# Fitting a nanobody to the edge of a ParE toxin

How does a protein grip a surface that is both greasy and charged? This site on an archaeal ParE toxin, from the parDE type II toxin-antitoxin system, pairs a hydrophobic strand flanked by lysines with a helix bearing both kinds of charge. A binder must cover the former without leaving buried charges unpartnered.

The target's sequence: MTNYKVLVSQTAAKELRVLEKSLQDRIKERLRGLSKDPINSTGRLDVKKLSGTGRNYSRLMVGDYRVIFFVDGMKIKVVRIAKRSDVYSWLD

The starting nanobody: QVQLQESGGGLVQAGGSLRLSCAASGTIRSILYTGWYRQAPGKERELVAGINMNGRTYYADSVKGRFTISRDNAKNTVYLQMNSLKPEDTAVYYCAVLALGPDYPDWLELYWGQGTQVTVSS

In silico complex, binder last:
Amino acid sequence: MTNYKVLVSQTAAKELRVLEKSLQDRIKERLRGLSKDPINSTGRLDVKKLSGTGRNYSRLMVGDYRVIFFVDGMKIKVVRIAKRSDVYSWLD
Amino acid sequence: QVQLQESGGGLVQAGGSLRLSCAASGTIRSILYTGWYRQAPGKERELVAGINMNGRTYYADSVKGRFTISRDNAKNTVYLQMNSLKPEDTAVYYCAVLALGPDYPDWLELYWGQGTQVTVSS
Repeated sequence: MTNYKVLVSQTAAKELRVLEKSLQDRIKERLRGLSKDPINSTGRLDVKKLSGTGRNYSRLMVGDYRVIFFVDGMKIKVVRIAKRSDVYSWLD
Repeated sequence: QVQLQESGGGLVQAGGSLRLSCAASGTIRSILYTGWYRQAPGKERELVAGINMNGRTYYADSVKGRFTISRDNAKNTVYLQMNSLKPEDTAVYYCAVLALGPDYPDWLELYWGQGTQVTVSS
């Protein structure tokens, strides 16, 4: 299987670094899994498409946080990592 | 173009020591984080140790006091010194790096290595 590159915006990287260490590790490991199965064909990851955004964003849930990303070619681009309420505010 | 090369794995008797290396090849401009992970057969991958760009370290409770993570910034290499090895340390050990890569100047990349086998016999 072809692995996708995982790219993280500088904003998302800052958001990741302020989280509890265990949550940071869970997010990184979930992103490794996503890189091997970017369409989530196995259903093992908590991924949903976000409708109404005008771009094909998806979110990966980890605890109370949403990892907002989109797929561009063979790349997964993580744009934000934020609590559910904060993500709602940005996407509206 | 950027590859992580793990080395230093092998077969060792309980109580022995190994030193793992994770060297990044290619043009990496800035490493923000390096972590060592391990995965035993039938188990989930777990973080063993990590080091941030400012030198702050992390260790899993199961290895605290026995494992030491360090880095050599001149060589873009991170080391995991593993002392007092136990059979339960048997696993494939992986490094992962979050860094500015050469191809996407405004993006950080997560890189994962291929893994190196550590086997500790009783």

All structures and binding effects here are computed, and none has been measured. Numbering runs sequentially along each chain, with no antibody scheme. Each round changes the working design, the best nanobody so far, and is compared with it.

## Round 1: W107V

Can valine stand in for tryptophan? W107, in the nanobody's CDR3 loop, lies against the target's L7, V8, S9 and K77.

With W107V, predicted affinity decreases, and the complex cannot be modelled with confidence. Valine is probably too small to span that patch, so W107 stays.

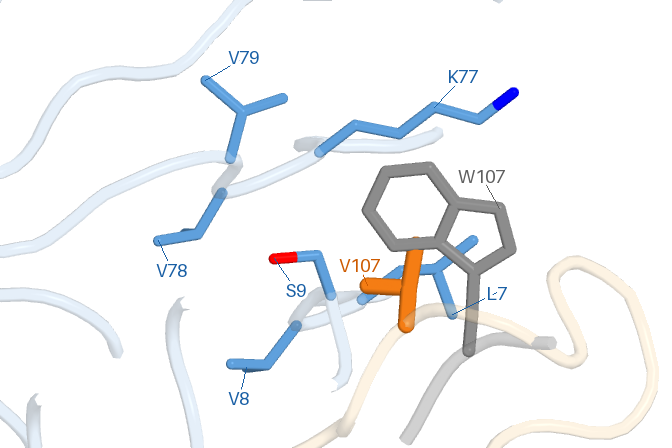
W107V laid onto the earlier pose, with the old side chain gray, the new one orange and target residues including L7, V8, S9 and K77 blue. Here and below, any dashes link polar atoms that lie close in one sampled model; some don't hold up in repeat predictions, and the text doesn't count them.

## Round 2: L108V

What does shortening the next residue do? L108, also in CDR3, touches the target's V8, and their backbones share a hydrogen bond.

L108V is predicted to impair binding and yields no dependable pose. Valine can make the same backbone bond, so lost side-chain reach is the likelier cause.

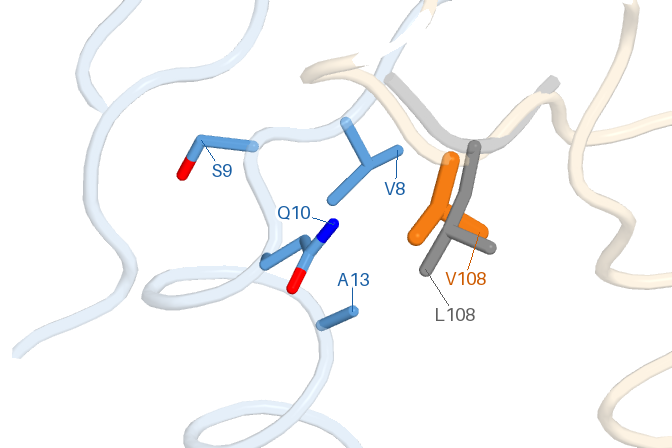
L108V beside the target's V8, S9, Q10 and A13.

## Round 3: Y33K

Does a positive charge suit CDR1? Y33 rests against K28 on the target's helix.

Predicted affinity falls with Y33K, and the binder's placement becomes uncertain. The change plausibly trades a useful ring for repulsion between lysines.

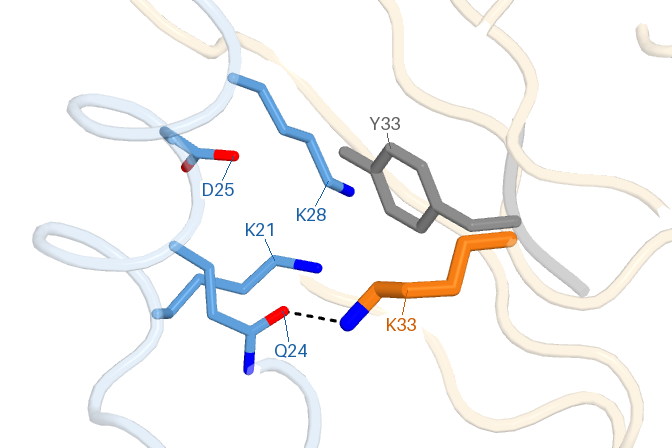
Y33K near the target's K21, D25 and K28.

## Round 4: Y104L

Can leucine do a tyrosine's job? Y104 in CDR3 covers the target's L7 and K75.

Y104L lowers predicted affinity, leaving no trustworthy model of the complex. A flat ring may cover a leucine and a lysine's hydrocarbon stem better than a branched chain can.

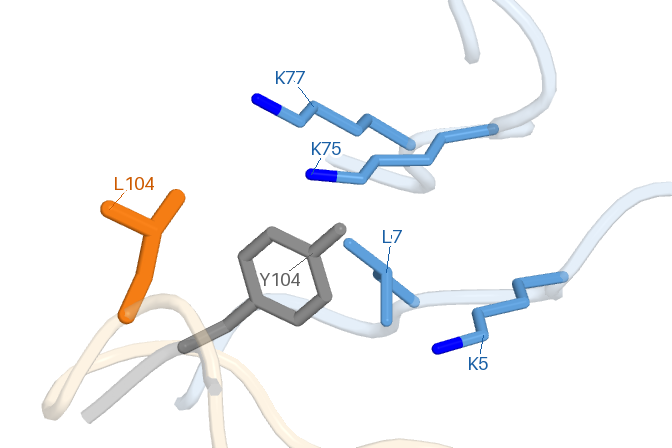
Y104L with the target's K5, L7, K75 and K77.

## Round 5: W107M

How does a long, flexible chain fare at 107? W107M replaces the indole that covers the target's L7, V8, S9 and K77.

The change is predicted to weaken binding, and no firm pose emerges. Methionine is longer than valine but presumably still lacks the indole's broad, rigid face.

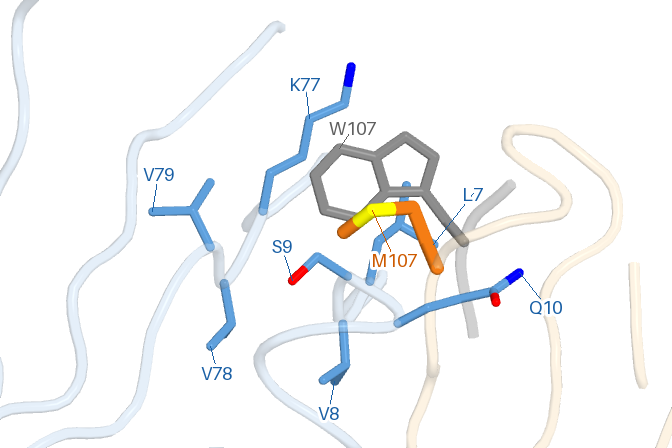
W107M laid onto the earlier pose, near the target's L7, V8, S9 and K77.

## Round 6: L110P

What happens with proline in this stretch of CDR3? L110 contacts the target's V6 and hydrogen-bonds to it, backbone to backbone.

Predicted affinity drops for L110P, whose binding geometry is unresolved. Proline has no amide hydrogen and restricts the backbone, which likely disrupts pairing with the target's strand.

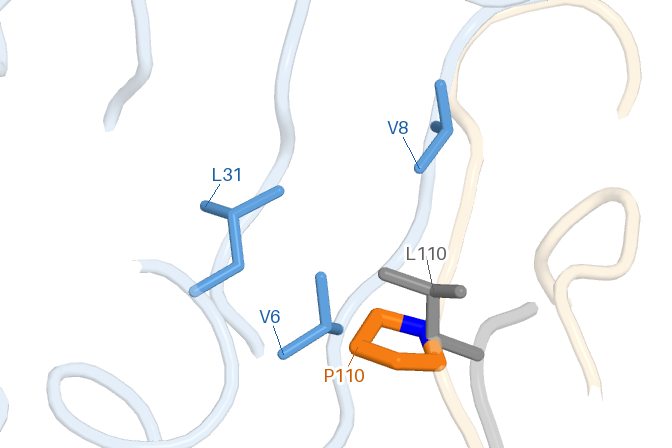
L110P laid onto the earlier pose, by the target's V6, V8 and L31.

## Round 7: E109Y

Would a ring suit position 109? The CDR3 glutamate there leans on the target's L7.

E109Y is predicted to impair binding, and the model cannot place the nanobody reliably. One possible reason is the loss of a negative charge near the target's K5.

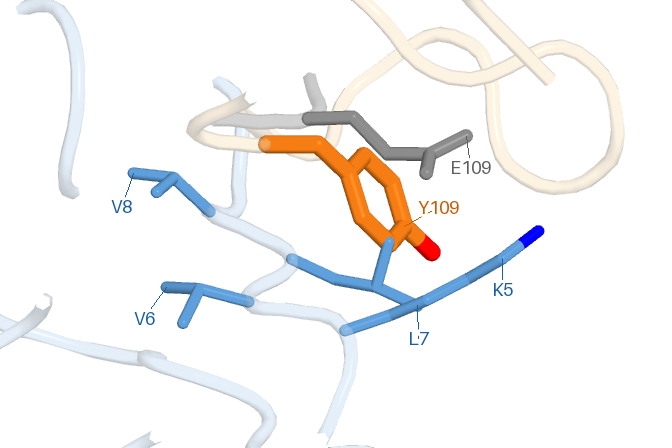
E109Y laid onto the earlier pose, along the target's K5, V6, L7 and V8.

## Round 8: Y58R, L98I and L110H

What do changes in two loops do together? Y58 in CDR2 touches the target's K21, while in CDR3 L98 meets the target's V8 and L110 pairs with its V6.

Predicted affinity decreases, with no credible pose. Arginine beside a lysine is suspect, as is polar histidine on a greasy patch, but no single change can be blamed.

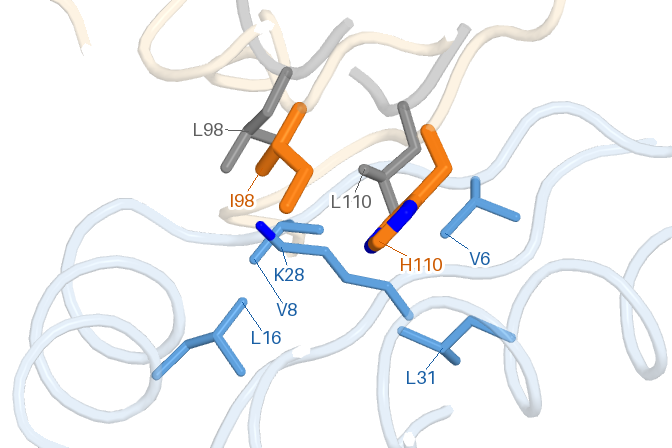
L110H and L98I laid onto the earlier pose, near the target's V6, V8, L16 and L31.

## Round 9: W107F

Is a different aromatic residue equivalent at 107? W107F puts a single ring where tryptophan meets the target's L7, V8, S9 and K77.

Binding is predicted to suffer, and the pose is doubtful. With valine, methionine and phenylalanine all falling short, the indole's size and shape appear to matter. The starting sequence remains the working design.

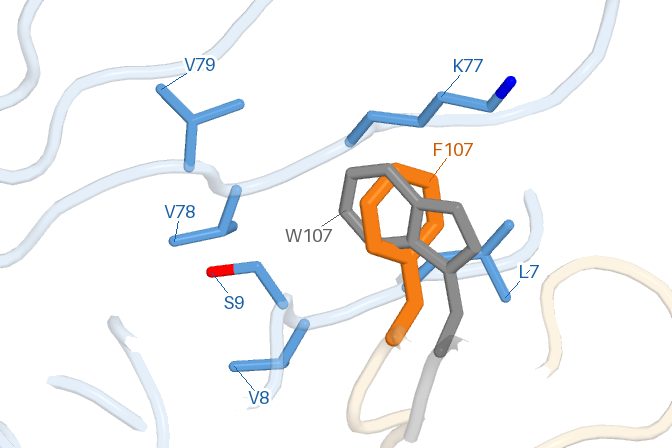
W107F laid onto the earlier pose, against the target's L7, V8, S9 and K77.

## Round 10: N52D

What does an acid do at position 52? N52, in CDR2, has no consistent contact with the target.

Predicted affinity increases, and N52D joins the working design. D52 makes no lasting contact either, although the nanobody's framework residue Y37 gains a hydrogen bond to the target's D25. Long-range attraction to the target's lysines may help, but the contacts give no direct explanation.

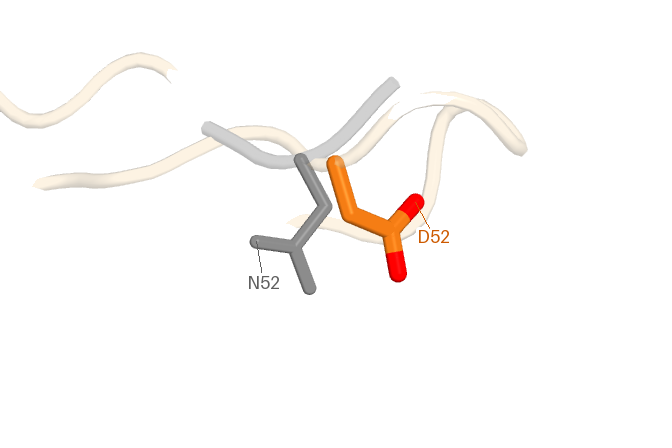
N52D, with no target residue close enough to draw.

## Round 11: Y104V

How does a compact side chain fare at 104? Y104V replaces the tyrosine lying over the target's L7 and K75.

Predicted affinity declines, and the complex has no reliable arrangement. As with leucine, the missing ring is the probable cost.

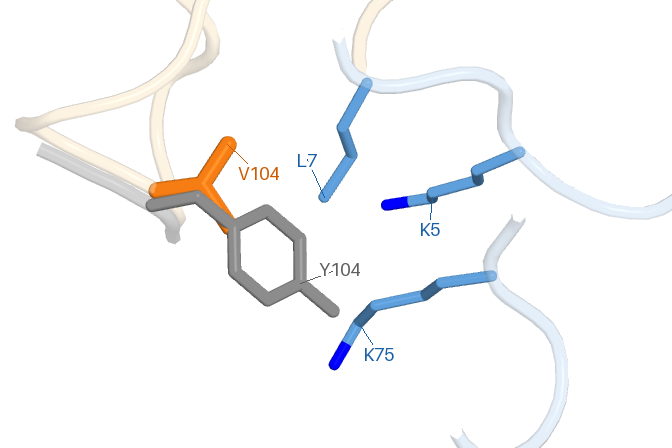
Y104V next to the target's K5, L7 and K75.

## Round 12: L108Y

What does a larger residue do at 108? In the working design, L108 bonds to the backbone of the target's V8 and touches its A13.

L108Y is predicted to improve binding greatly and is carried forward. Tyrosine keeps the backbone bond and lies against the target's Q10 as well as A13, while the nanobody's D106 gains a backbone hydrogen bond to Q10. The ring seems to reach helix surface that leucine and valine leave uncovered.

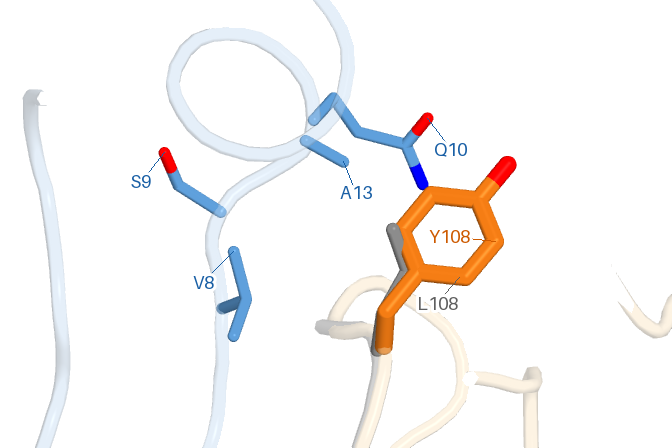
L108Y among the target's V8, S9, Q10 and A13.

## Round 13: Y58H, L98I and E109N

How do these three changes combine? Y58 touches the target's K21, L98 grazes its V8 and L16, and E109 now contacts its L7 and K5, forming a salt bridge with the latter.

Predicted affinity falls sharply, and no convincing pose remains. Removing the charge at 109 is a plausible cause, consistent with E109Y, though the changes cannot be separated.

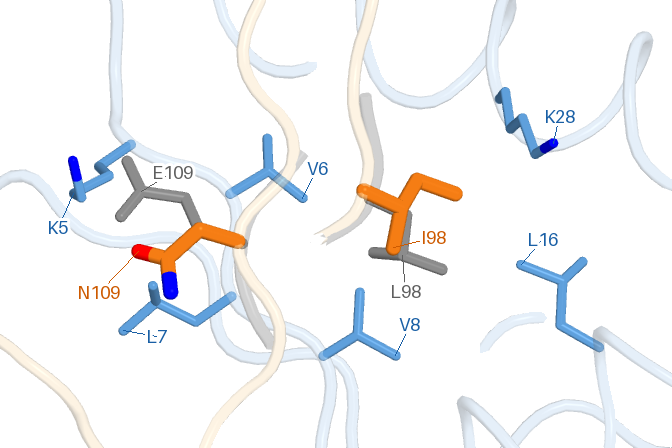
E109N and L98I near the target's K5, L7, V8 and L16.

## Round 14: D52Q, W107Q and Y108H

What comes of glutamine and histidine at these positions? D52 has no regular partner, W107 covers the target's L7, V8, S9 and K77, and Y108 bonds to its V8 while touching Q10 and A13.

The set is predicted to impair binding severely, with the pose left undetermined. Shrinking neighboring aromatics probably strips away packing, but the lost charge at 52 could also contribute.

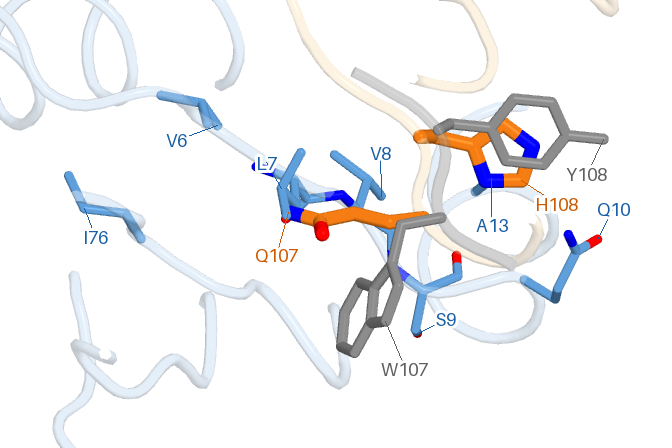
Y108H and W107Q laid onto the earlier pose, by the target's L7, V8, Q10 and A13.

## Round 15: L98F

How does a ring fit at 98? L98 only brushes the target's V8 and L16.

With L98F, predicted affinity decreases steeply. Phenylalanine does contact the target's V8, A13 and L16. However, the nanobody's Y33 loses its hydrogen bond to the target's D25 and its contact with K28, and D106 loses its bond to Q10. The ring may act as a wedge that displaces other parts of the interface.

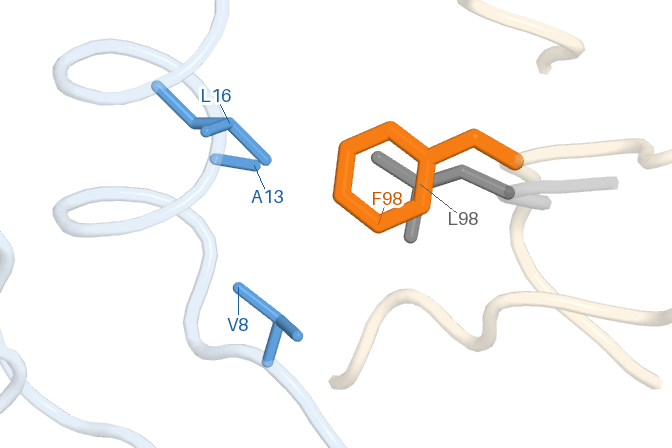
L98F facing the target's V8, A13 and L16.

## Round 16: Y58H, Y104F and D106G

What follows from changing two rings and an acid? Y58 touches the target's K21, Y104 covers its K5, L7 and K75, and D106 makes a backbone hydrogen bond to its Q10.

Predicted affinity rises, and all three changes enter the working design. H58 keeps the K21 contact and adds a hydrogen bond to the target's D25, while the nanobody's D52 gains a salt bridge with K21. F104 and G106 preserve their predecessors' contacts, suggesting that the hydroxyl at 104 and the side chain at 106 are dispensable. The new polar bonds may explain the gain, but the credit belongs to the set.

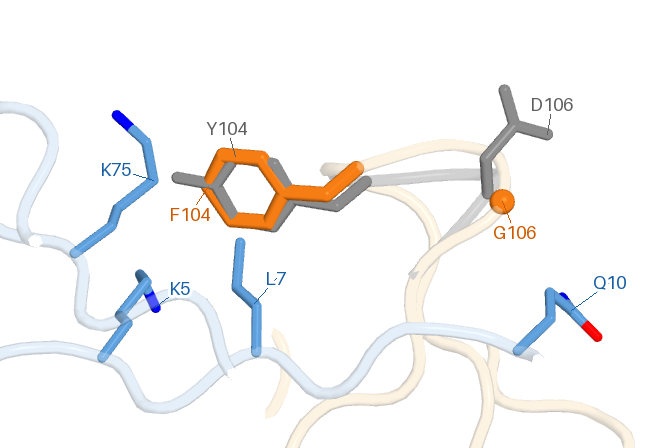
Y104F and D106G with the target's K5, L7, Q10 and K75.

## Round 17: L98F

How does L98F behave in this new setting? L98 now sits against the target's V8.

The change is predicted to weaken binding greatly. F98 again reaches the target's V8, A13 and L16, but this time the nanobody's Y108 loses contact with V8 through its packing. Crowding is the likely cost in both settings, so leucine stays.

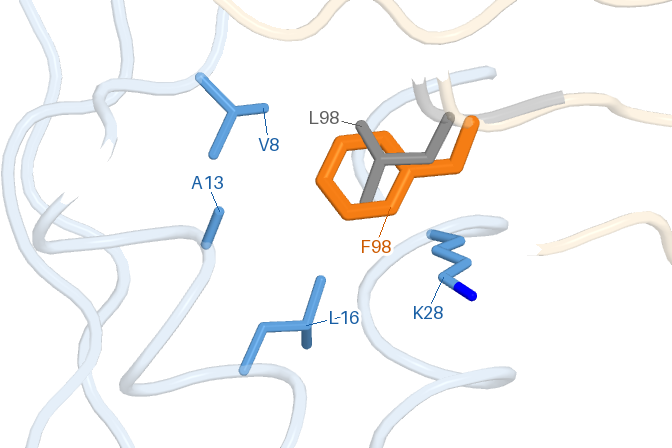
L98F near the target's V8, A13, L16 and K28.

## Round 18: Y108E

Does an acid suit 108 on this lysine-rich target? Y108 bonds to the backbone of the target's V8 and lies against V8, Q10 and A13.

Predicted affinity plunges with Y108E. The pose shifts, and glutamate finds no stable partner. The nanobody's Y33 loses its hold on the target's D25 and K28, and D52 loses its salt bridge with K21. A charge probably cannot replace a ring on this uncharged patch.

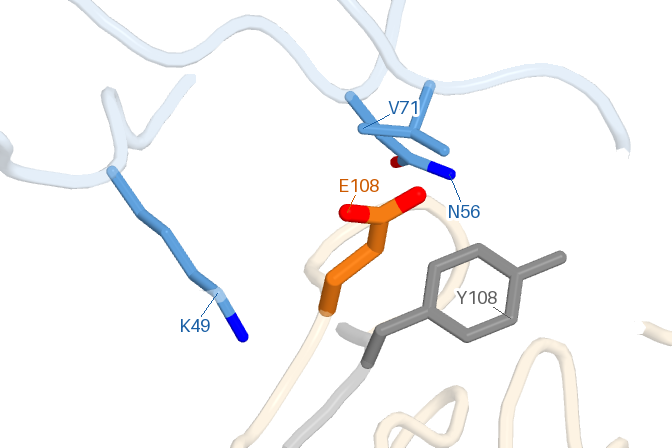
Y108E, with the old binder laid onto the new pose, near the target's K49, N56 and V71.

## The resulting design

The best design comes from round 16 and carries N52D, Y58H, Y104F, D106G and L108Y. Its interface is modelled with confidence, and its predicted affinity is far higher than the starting nanobody's.

Its sequence: QVQLQESGGGLVQAGGSLRLSCAASGTIRSILYTGWYRQAPGKERELVAGIDMNGRTHYADSVKGRFTISRDNAKNTVYLQMNSLKPEDTAVYYCAVLALGPDFPGWYELYWGQGTQVTVSS

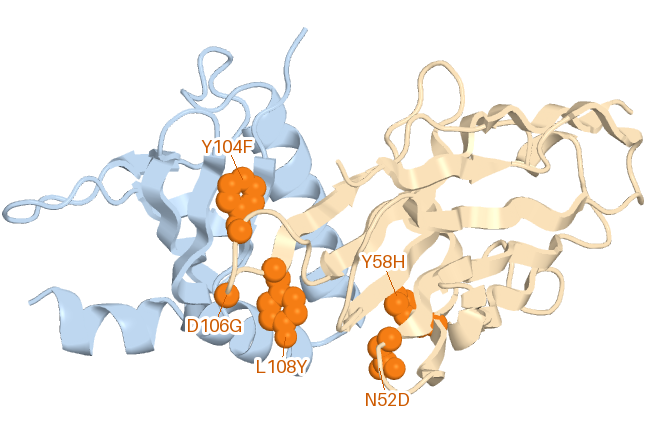
The final complex, with the target pale blue, the binder pale orange and the changed side chains as orange spheres.

## What this target wants

The predictions favor a CDR3 that pairs with the target's strand, through backbone bonds from binder positions 108 and 110 to V8 and V6. Around those bonds they favor tryptophan at 107, an aromatic ring at 104, tyrosine at 108 reaching the target's Q10 and A13, and leucine at 98 and 110.

Polar groups fare best in the models where they have partners. The binder's E109 pairs with the target's K5 and D52 with K21, while Y33, Y37 and H58 hydrogen-bond to the target's D25. The framework's W112 adds contact with the target's V6 and R32, though it was never varied.

The predictions argue against smaller residues at 107, aliphatic ones at 104, valine or glutamate at 108, proline at 110, lysine at 33 and removing the acid at 109. They also disfavor phenylalanine at 98, where extra local contact comes with losses elsewhere.